Mutational analysis of a nanobody against a Streptomyces anti-sigma factor antagonist

The target is an anti-sigma factor antagonist from Streptomyces, with the sequence: MLQSGQQDCAFGAFGAIDITSSLEDGIPAPRLRIVGDCVVVELTGEIDILTFHQLSPILNSVAAGPYRVVVVDLTGTTFFDCSGLRLLERAAERAREHDGRVTVVCRHRLTLRLISLAGLTGLLAPAWTVGEAVRRDRQLPG

The starting nanobody, numbered sequentially like the target, is: QVQLVETGGGLVQPGGSLRLSCTASGFTIKYFNMTWYRQAPGKQRELVAVISTDGSTTNYTDSVRGRFTISRDNTKNMVYLQMNSLKPEDTAVYYCNVFGSNSWGQGTQVTVSS

A model of the two together, with the target as the first chain:
């Protein structure tokens, strides 16, 4: 008991996953980390049509992976438009094909309004913090 | 769908070597840190080795450090564990997994006879 918990702590640094392949010049790579049964994908910078082409394969591959819930953390983004919504919607569709789901962490007033106006609040279930998103998923059936 | 299949186990004498293989299907491993665990009879499953997405960083539990080497081939969607200088206490079922996942395959039995 105590020994297995200590070993898990010693390897905890591998809960943070750095995408080592550079995206095209100037586009920040997303950062991934494991929190409970969830994988958290931290996006930064501007999320627009240029970044959509670079990020969509990554998010789709993560959504098709072994984690039941993908949490997309938008806290570090500085711009988010309709291409960002499409990015999230496609990832959510891929997750559903694998019996998973996508949730969003966001505090940006304009981005939350965009999600609401697009009718995606139910699909993306925005949360204020990663902790809230992870706790909310534990309370859901299934 | 998502599946990890471990192969390469067997019976070996102390001091011998084995190479375990793990084939992933239904997803690509390239965006995930990968692990090997083992479970001896009557004991809890323990983490043995971990490898980063590109293979540049690895870590091992103390009892296997210097004897076991984890590696990966992202183009083949495979993970490996080279086990050298095997000891009877290495006898266990070995499992490959994605770091932090609770979804387990059948594993592969390694038996080191004394």
């Amino acid at each position: 008991m105590l020994q297995s918990g200590q070993q898990d702590c010693a390897f905890g640094a591998f809960g943070a996953i750095d995408i080592t392949s550079s995206l095209e010049d100037g586009i920040p790579a997303p950062r991934l980390r494991i929190v409970g049964d969830c994988v958290v994908v931290e996006l930064t910078g501007e999320i627009d049509i240029l970044t959509f082409h670079q990020l969509s394969p990554i998010l789709n591959s993560v959504a098709a992976g072994p984690y039941r819930v993908v949490v997309v953390d938008l806290t570090g983004t500085t711009f988010f438009d309709c291409s960002g919504l499409r990015l999230l919607e496609r990832a959510a569709e891929r997750a559903r094909e694998h019996d998973g789901r996508v949730t969003v962490v966001c505090r940006h007033r304009l981005t939350l309004r965009l999600i609401s106006l697009a009718g995606l609040t139910g699909l993306l279930a925005p949360a204020w913090t990663v902790g809230e998103a992870v706790r909310r998923d534990r309370q859901l059936p299934g | 769908q998502v599946q990890l299949v471990e192969t390469g186990g067997g019976l070996v004498q102390p001091g011998g070597s084995l190479r375990l293989s793990c084939t992933a299907s239904g997803f690509t491993i390239k965006y995930f840190n990968m692990t090997w665990y083992r479970q001896a009879p009557g004991k809890q499953r323990e983490l043995v080795a971990v490898i980063s997405t590109d293979g540049s960083t690895t870590n091992y539990t103390d009892s296997v450090r210097g004897r076991f080497t984890i590696s990966r081939d992202n183009t083949k969607n495979m993970v490996y564990l080279q086990m050298n200088s095997l000891k009877p206490e290495d006898t266990a079922v070995y499992y490959c997994n994605v770091f932090g996942s609770n979804s387990w395959g059948q594993g592969t039995q390694v038996t080191v006879s004394s």

All structures and binding outcomes described here are computational predictions, not measurements.

There is reason to expect that the nanobody mutations G26→D, F32→D and D54→T together make binding much weaker. The mutant yields no reliable model of the complex and is dropped. In the starting design, F32 of CDR1 rests on the target's V62 and Y67, while G26 and D54 only graze the target. Placing a carboxylate against that largely nonpolar patch is a plausible cause, although the three mutations cannot be separated.

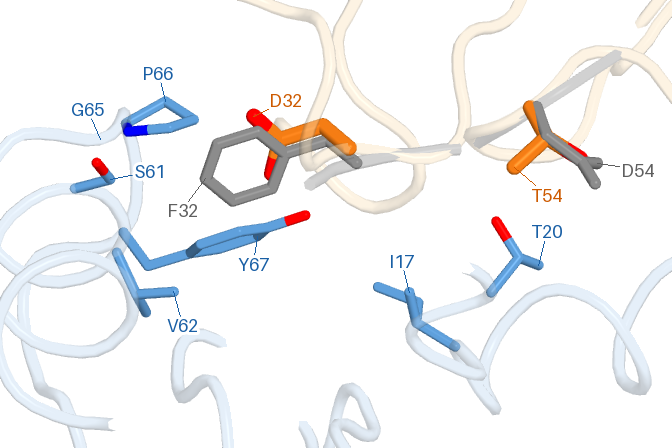
F32→D and D54→T laid onto the earlier design's pose near target T20, V62 and Y67, with old side chains gray, new ones orange and target residues blue. These views use one predicted model apiece and draw its polar contacts as dashes; the description keeps to bonds found in a majority of the models.

Compared with the parent sequence, the T57→S, F99→Q mutant is predicted to bind less well, and it is not kept. T57 in CDR2 lies against the target's F14, and F99 in CDR3 covers the target's helical residues F11, F14 and G15. Both replacements offer less nonpolar surface to this aromatic patch, which may explain why the mutant cannot be placed with confidence.

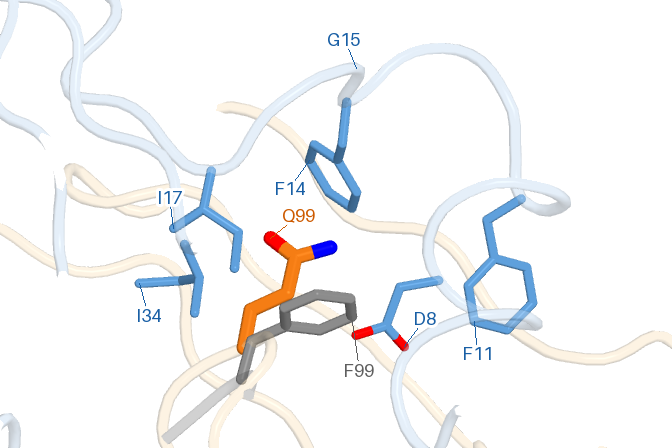
F99→Q beside target F11, F14 and G15.

The I51→Y, N59→V mutant is built from the same parent. It is modelled as by far the weaker binder, with no dependable pose, and is discarded. Both positions are in CDR2, where N59 contacts the target's F11 and F14 and I51 only brushes F14. A branched valine may fit those rings poorly, or the tyrosine may disturb the nanobody's core, toward which position 51 usually points.

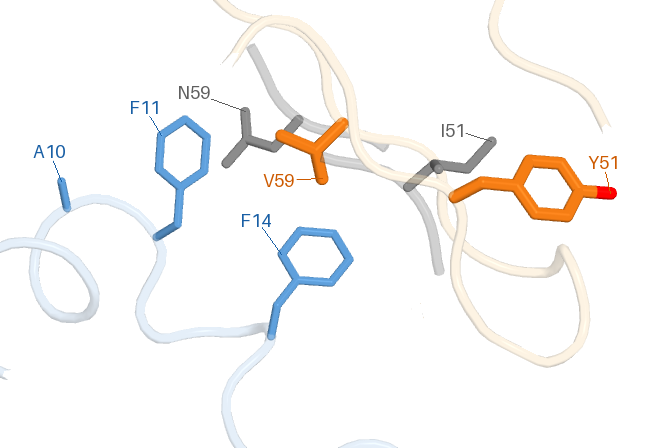
N59→V and I51→Y near target A10, F11 and F14.

Setting G26→P and S103→R against the parent sequence, the predicted advantage in binding goes to the mutant, which becomes the new parent. In CDR1, G26 only skims the target's A64 and H98, whereas P26 packs against H98. In CDR3, S103 has no stable contact, but R103 lies on the target's P66 and hydrogen-bonds to the backbone of P66 and H98. Arginine's length and multiple donors suit such exposed carbonyls, and proline may stiffen CDR1. The nanobody's N33 and T53 also gain hydrogen bonds to the target backbone at A16 and D18, respectively.

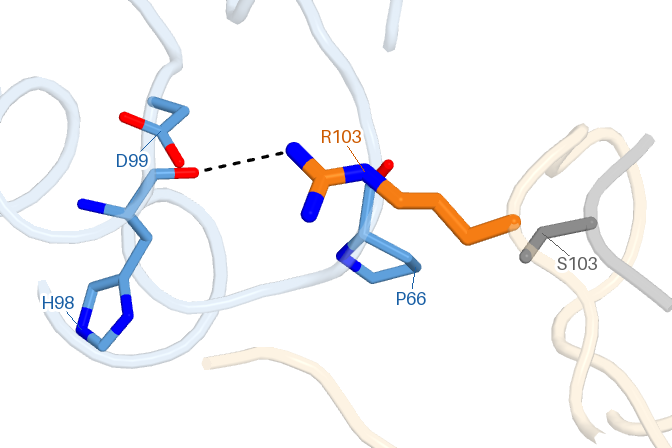
S103→R with target P66, H98 and D99.

Adding F32→H and I51→V should make binding tighter, according to the prediction, and both are carried forward. H32 keeps a flat ring on the target's V62 and Y67 but lacks the contact that F32 makes with P66. V51, like the isoleucine before it, scarcely reaches the target's F14. These contacts do not account for the improvement.

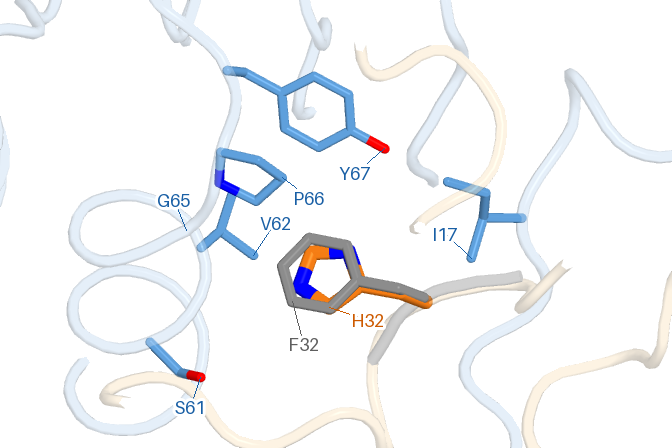
F32→H among target V62, P66 and Y67.

Engineered into the parent sequence, H32→F and V98→A are expected to tighten binding, and the mutant takes over as parent. The restored F32 regains the target's P66 alongside V62 and Y67. A98 in CDR3 touches the target's P66 and Y67 just as valine does, and its smaller size may let the two loops settle closer. Consistent with this, the nanobody's S101 gains a hydrogen bond to the target's P66 backbone and a contact with Y67, and its N102 bonds to target D37. In exchange, the nanobody's V2 leaves target G65 and P66, and its F27 leaves target A64.

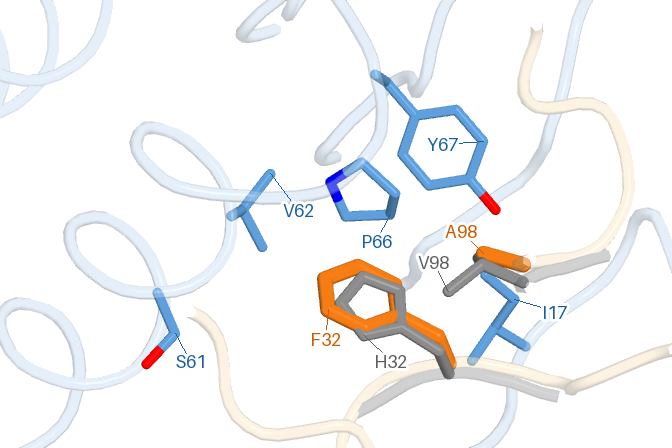
H32→F and V98→A against target V62, P66 and Y67.

The modelling gives reason to expect that T53→V, F99→Y and G100→A make binding stronger, and all three enter the parent sequence. Y99 retains the phenylalanine's packing on the target's F11, F14 and G15 and its main-chain hydrogen bond to Y67. It also reaches the target's I34 and hydrogen-bonds to the F11 backbone, presumably through its hydroxyl. V53 gives up the threonine's bond to the target's D18 backbone, and A100 remains as peripheral as the glycine. The tyrosine is the likeliest source of the gain, but it is not tested alone.

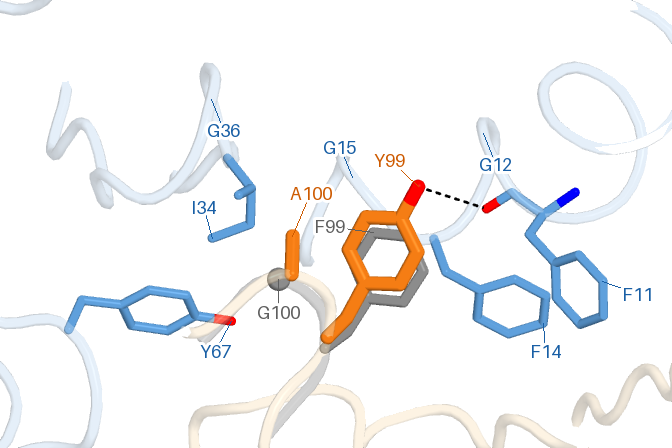
F99→Y and G100→A near target F11, F14, G15 and I34.

Relative to the parent sequence, the N33→P, Y99→Q mutant is computed to bind far worse and is set aside. N33 in CDR1 hydrogen-bonds to the target backbone at F14 and A16. Proline has no donor and loses both bonds, though it packs on F14 and I17. Q99 finds a hydrogen bond to the target's F14 backbone but gives up F11, G15 and I34, and the nanobody's N59 loses its bond to target A10. One new polar contact appears to be poor compensation for an aromatic ring and several lost hydrogen bonds.

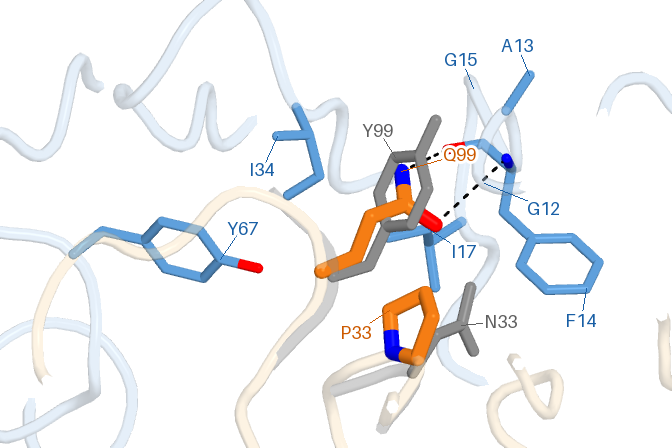
Y99→Q and N33→P near target F14, G15, I17 and I34.

The next mutant made from the parent sequence carries T57→W and S101→Y. It is predicted to be much the weaker binder, gives no credible complex and is not retained. T57 sits on the target's F14, while S101 fits against the target's P66 and Y67 and bonds to the P66 backbone. Large rings may simply lack room at one or both sites.

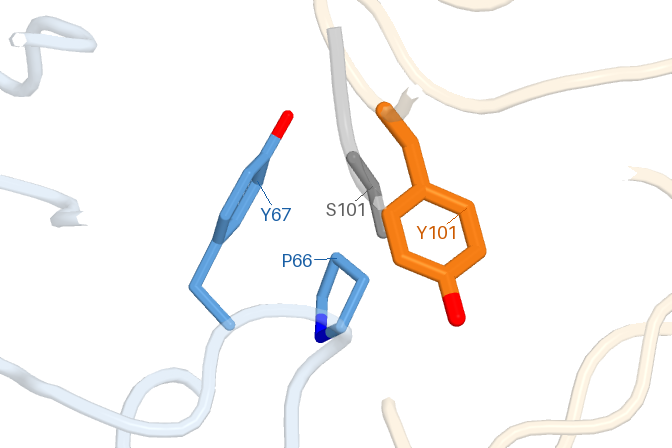
S101→Y next to target P66 and Y67.

Between the N33→D, V53→F mutant and the parent sequence, predicted binding strongly favors the parent, which stays. D33 still touches the target's F14 but makes neither backbone hydrogen bond, as expected when an amide donor becomes a carboxylate facing carbonyl oxygens. F53 in CDR2 packs on the target's I17, which valine hardly reaches. However, the nanobody's Y99 loses its bond to target F11 and its contact with G15, and its N59 loses the bond to target A10, suggesting a disturbance across the whole patch.

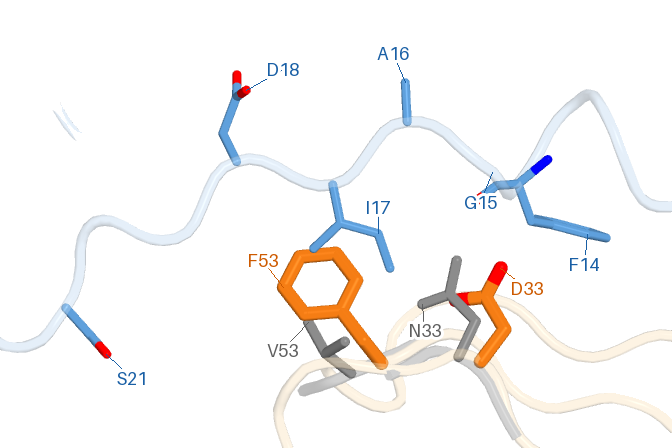
N33→D and V53→F near target F14, A16 and I17.

Introducing T58→Y and A98→L is expected to make binding much weaker. No trustworthy pose emerges, and the parent is unchanged. T58 in CDR2 is only marginally in contact with the target's F14, but A98 lies directly on the target's P66 and Y67. Since alanine and valine both fit there, leucine may exceed the available space, though the tyrosine could also contribute.

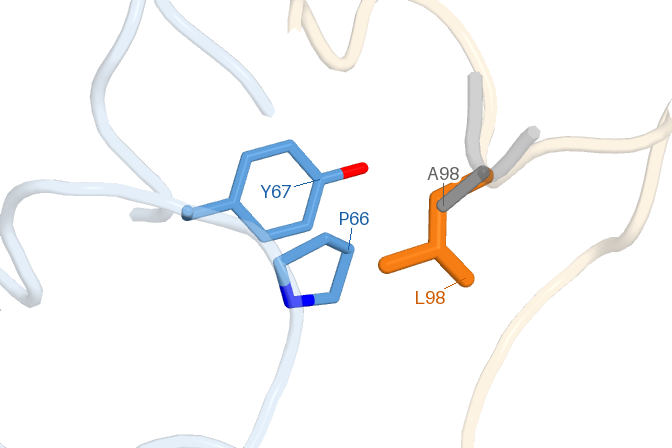
A98→L facing target P66 and Y67.

Placed in the parent sequence, V51→D and Y99→N sharply loosen predicted binding, leaving no convincing pose, and neither is adopted. Asparagine is probably too short and polar to replace the Y99 ring across the target's F11, F14, G15 and I34. V51 has little contact with the target, so any harm from aspartate more likely comes from burying a charge in the nanobody.

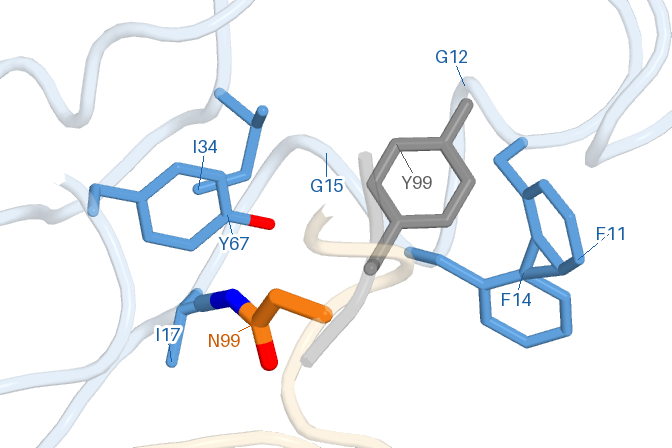
Y99→N near target F11, F14, G15 and I34.

There are computational grounds to expect that T57→Q and R103→S make binding weaker, so the parent sequence stands. Q57 preserves the threonine's contact with the target's F14. S103 keeps a hydrogen bond to the target's P66 backbone but loses the arginine's bond to H98 and its packing on P66 and R68. The nanobody's neighboring S101 and N102 also lose packing on target P66 and D37, respectively. The pattern suggests that arginine helps secure this end of CDR3, although the glutamine may share in the decline.

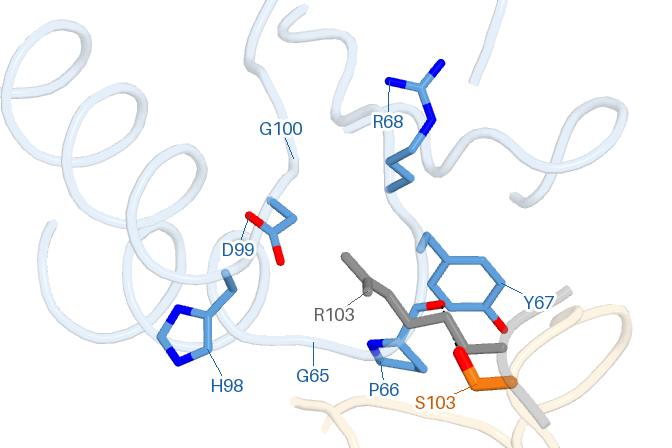
R103→S near target P66, R68 and H98.

Measured in the model against the parent sequence, the P26→Y, F27→L mutant binds less well and is not taken forward. The two CDR1 positions keep their partners, with Y26 on the target's H98 and L27 on its G65 and P66. Elsewhere, the nanobody's T28 gains target S61, while its V2 loses target H98 and its S101 no longer packs on target P66. These small shifts explain little, and a change in loop shape is one possibility.

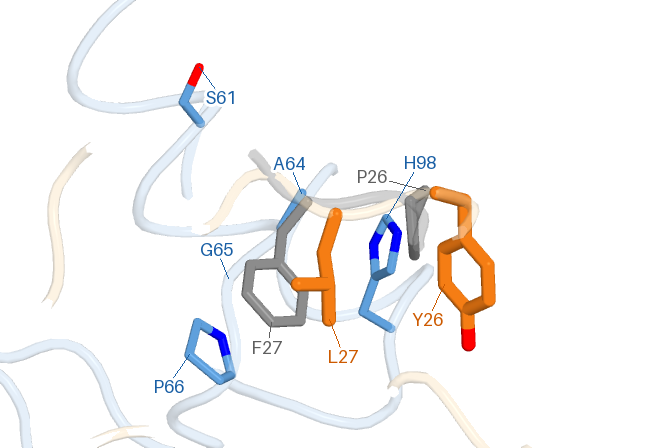
F27→L and P26→Y near target G65, P66 and H98.

A further mutant of the parent sequence combines F27→A, Y31→V and F32→Y in CDR1. It is predicted to be a far weaker binder and is rejected. Y31 spans the target's I19, S22, L23, I58 and S61, whereas V31 only just reaches I17 and I19. A27 keeps the target's G65 but loses P66, and Y32 keeps the target's P66 and Y67 but loses V62 and G65. The combined loss of packing probably underlies the decline, with the most extensive change at position 31.

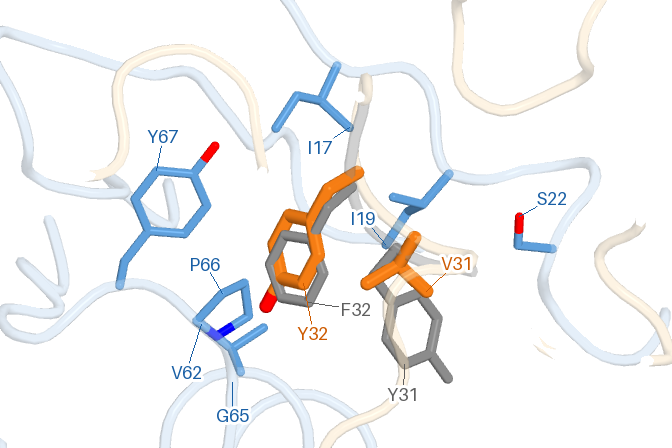
F32→Y and Y31→V near target I19, S22, V62 and Y67.

For T58→F, Y99→D and N102→K versus the parent sequence, the parent holds a large advantage in predicted binding and is retained. The mutant cannot be positioned reliably. Aspartate would put a charge where Y99 covers the target's F11 and F14, and T58 is only at the margin of that patch. Lysine might seem a natural partner for the target's D37, to which N102 hydrogen-bonds, but its effect cannot be read from this combination.

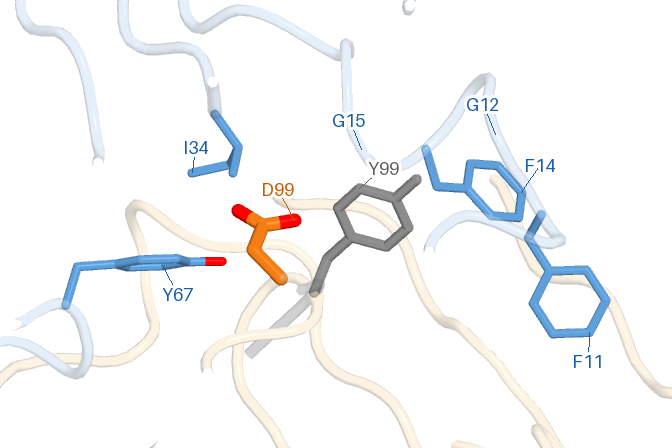
Y99→D near target F11, F14 and I34.

The best design overall carries G26→P, I51→V, T53→V, V98→A, F99→Y, G100→A and S103→R. It is predicted to bind far better than the starting nanobody, with a confidently modelled interface, and its sequence is: QVQLVETGGGLVQPGGSLRLSCTASPFTIKYFNMTWYRQAPGKQRELVAVVSVDGSTTNYTDSVRGRFTISRDNTKNMVYLQMNSLKPEDTAVYYCNAYASNRWGQGTQVTVSS

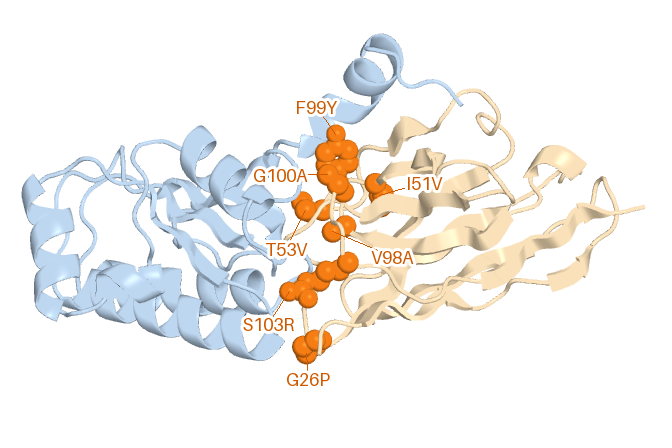
The final complex, with the target pale blue, the nanobody pale orange and side chains that differ from the start as orange spheres.

The predictions favor a binder that covers the target's F11/F14 patch and its P66/Y67 loop while pairing with exposed backbone nearby. On the first patch, they favor an aromatic residue at nanobody position 99, with tyrosine in the best design, supported by L47, V50, T57 and N59. Nanobody N33 supplies an amide for the target backbone at F14 and A16. Around the loop, they favor F27, a phenylalanine or histidine ring at 32, small residues at 98 and 101, and a long hydrogen-bond donor such as arginine at 103. The nanobody's Y31 extends the interface toward target I19 and I58, its P26 meets target H98, and its N102 pairs with target D37.

Because every mutant combines mutations, the features to avoid are inferred. The predictions disfavor mutants with aspartate at nanobody positions 32, 33 or 51, proline at 33, or a nonaromatic polar residue at 99. They also disfavor those that shrink the aromatic residues at 27 and 31 or add bulk at 51, 57, 58, 98 or 101.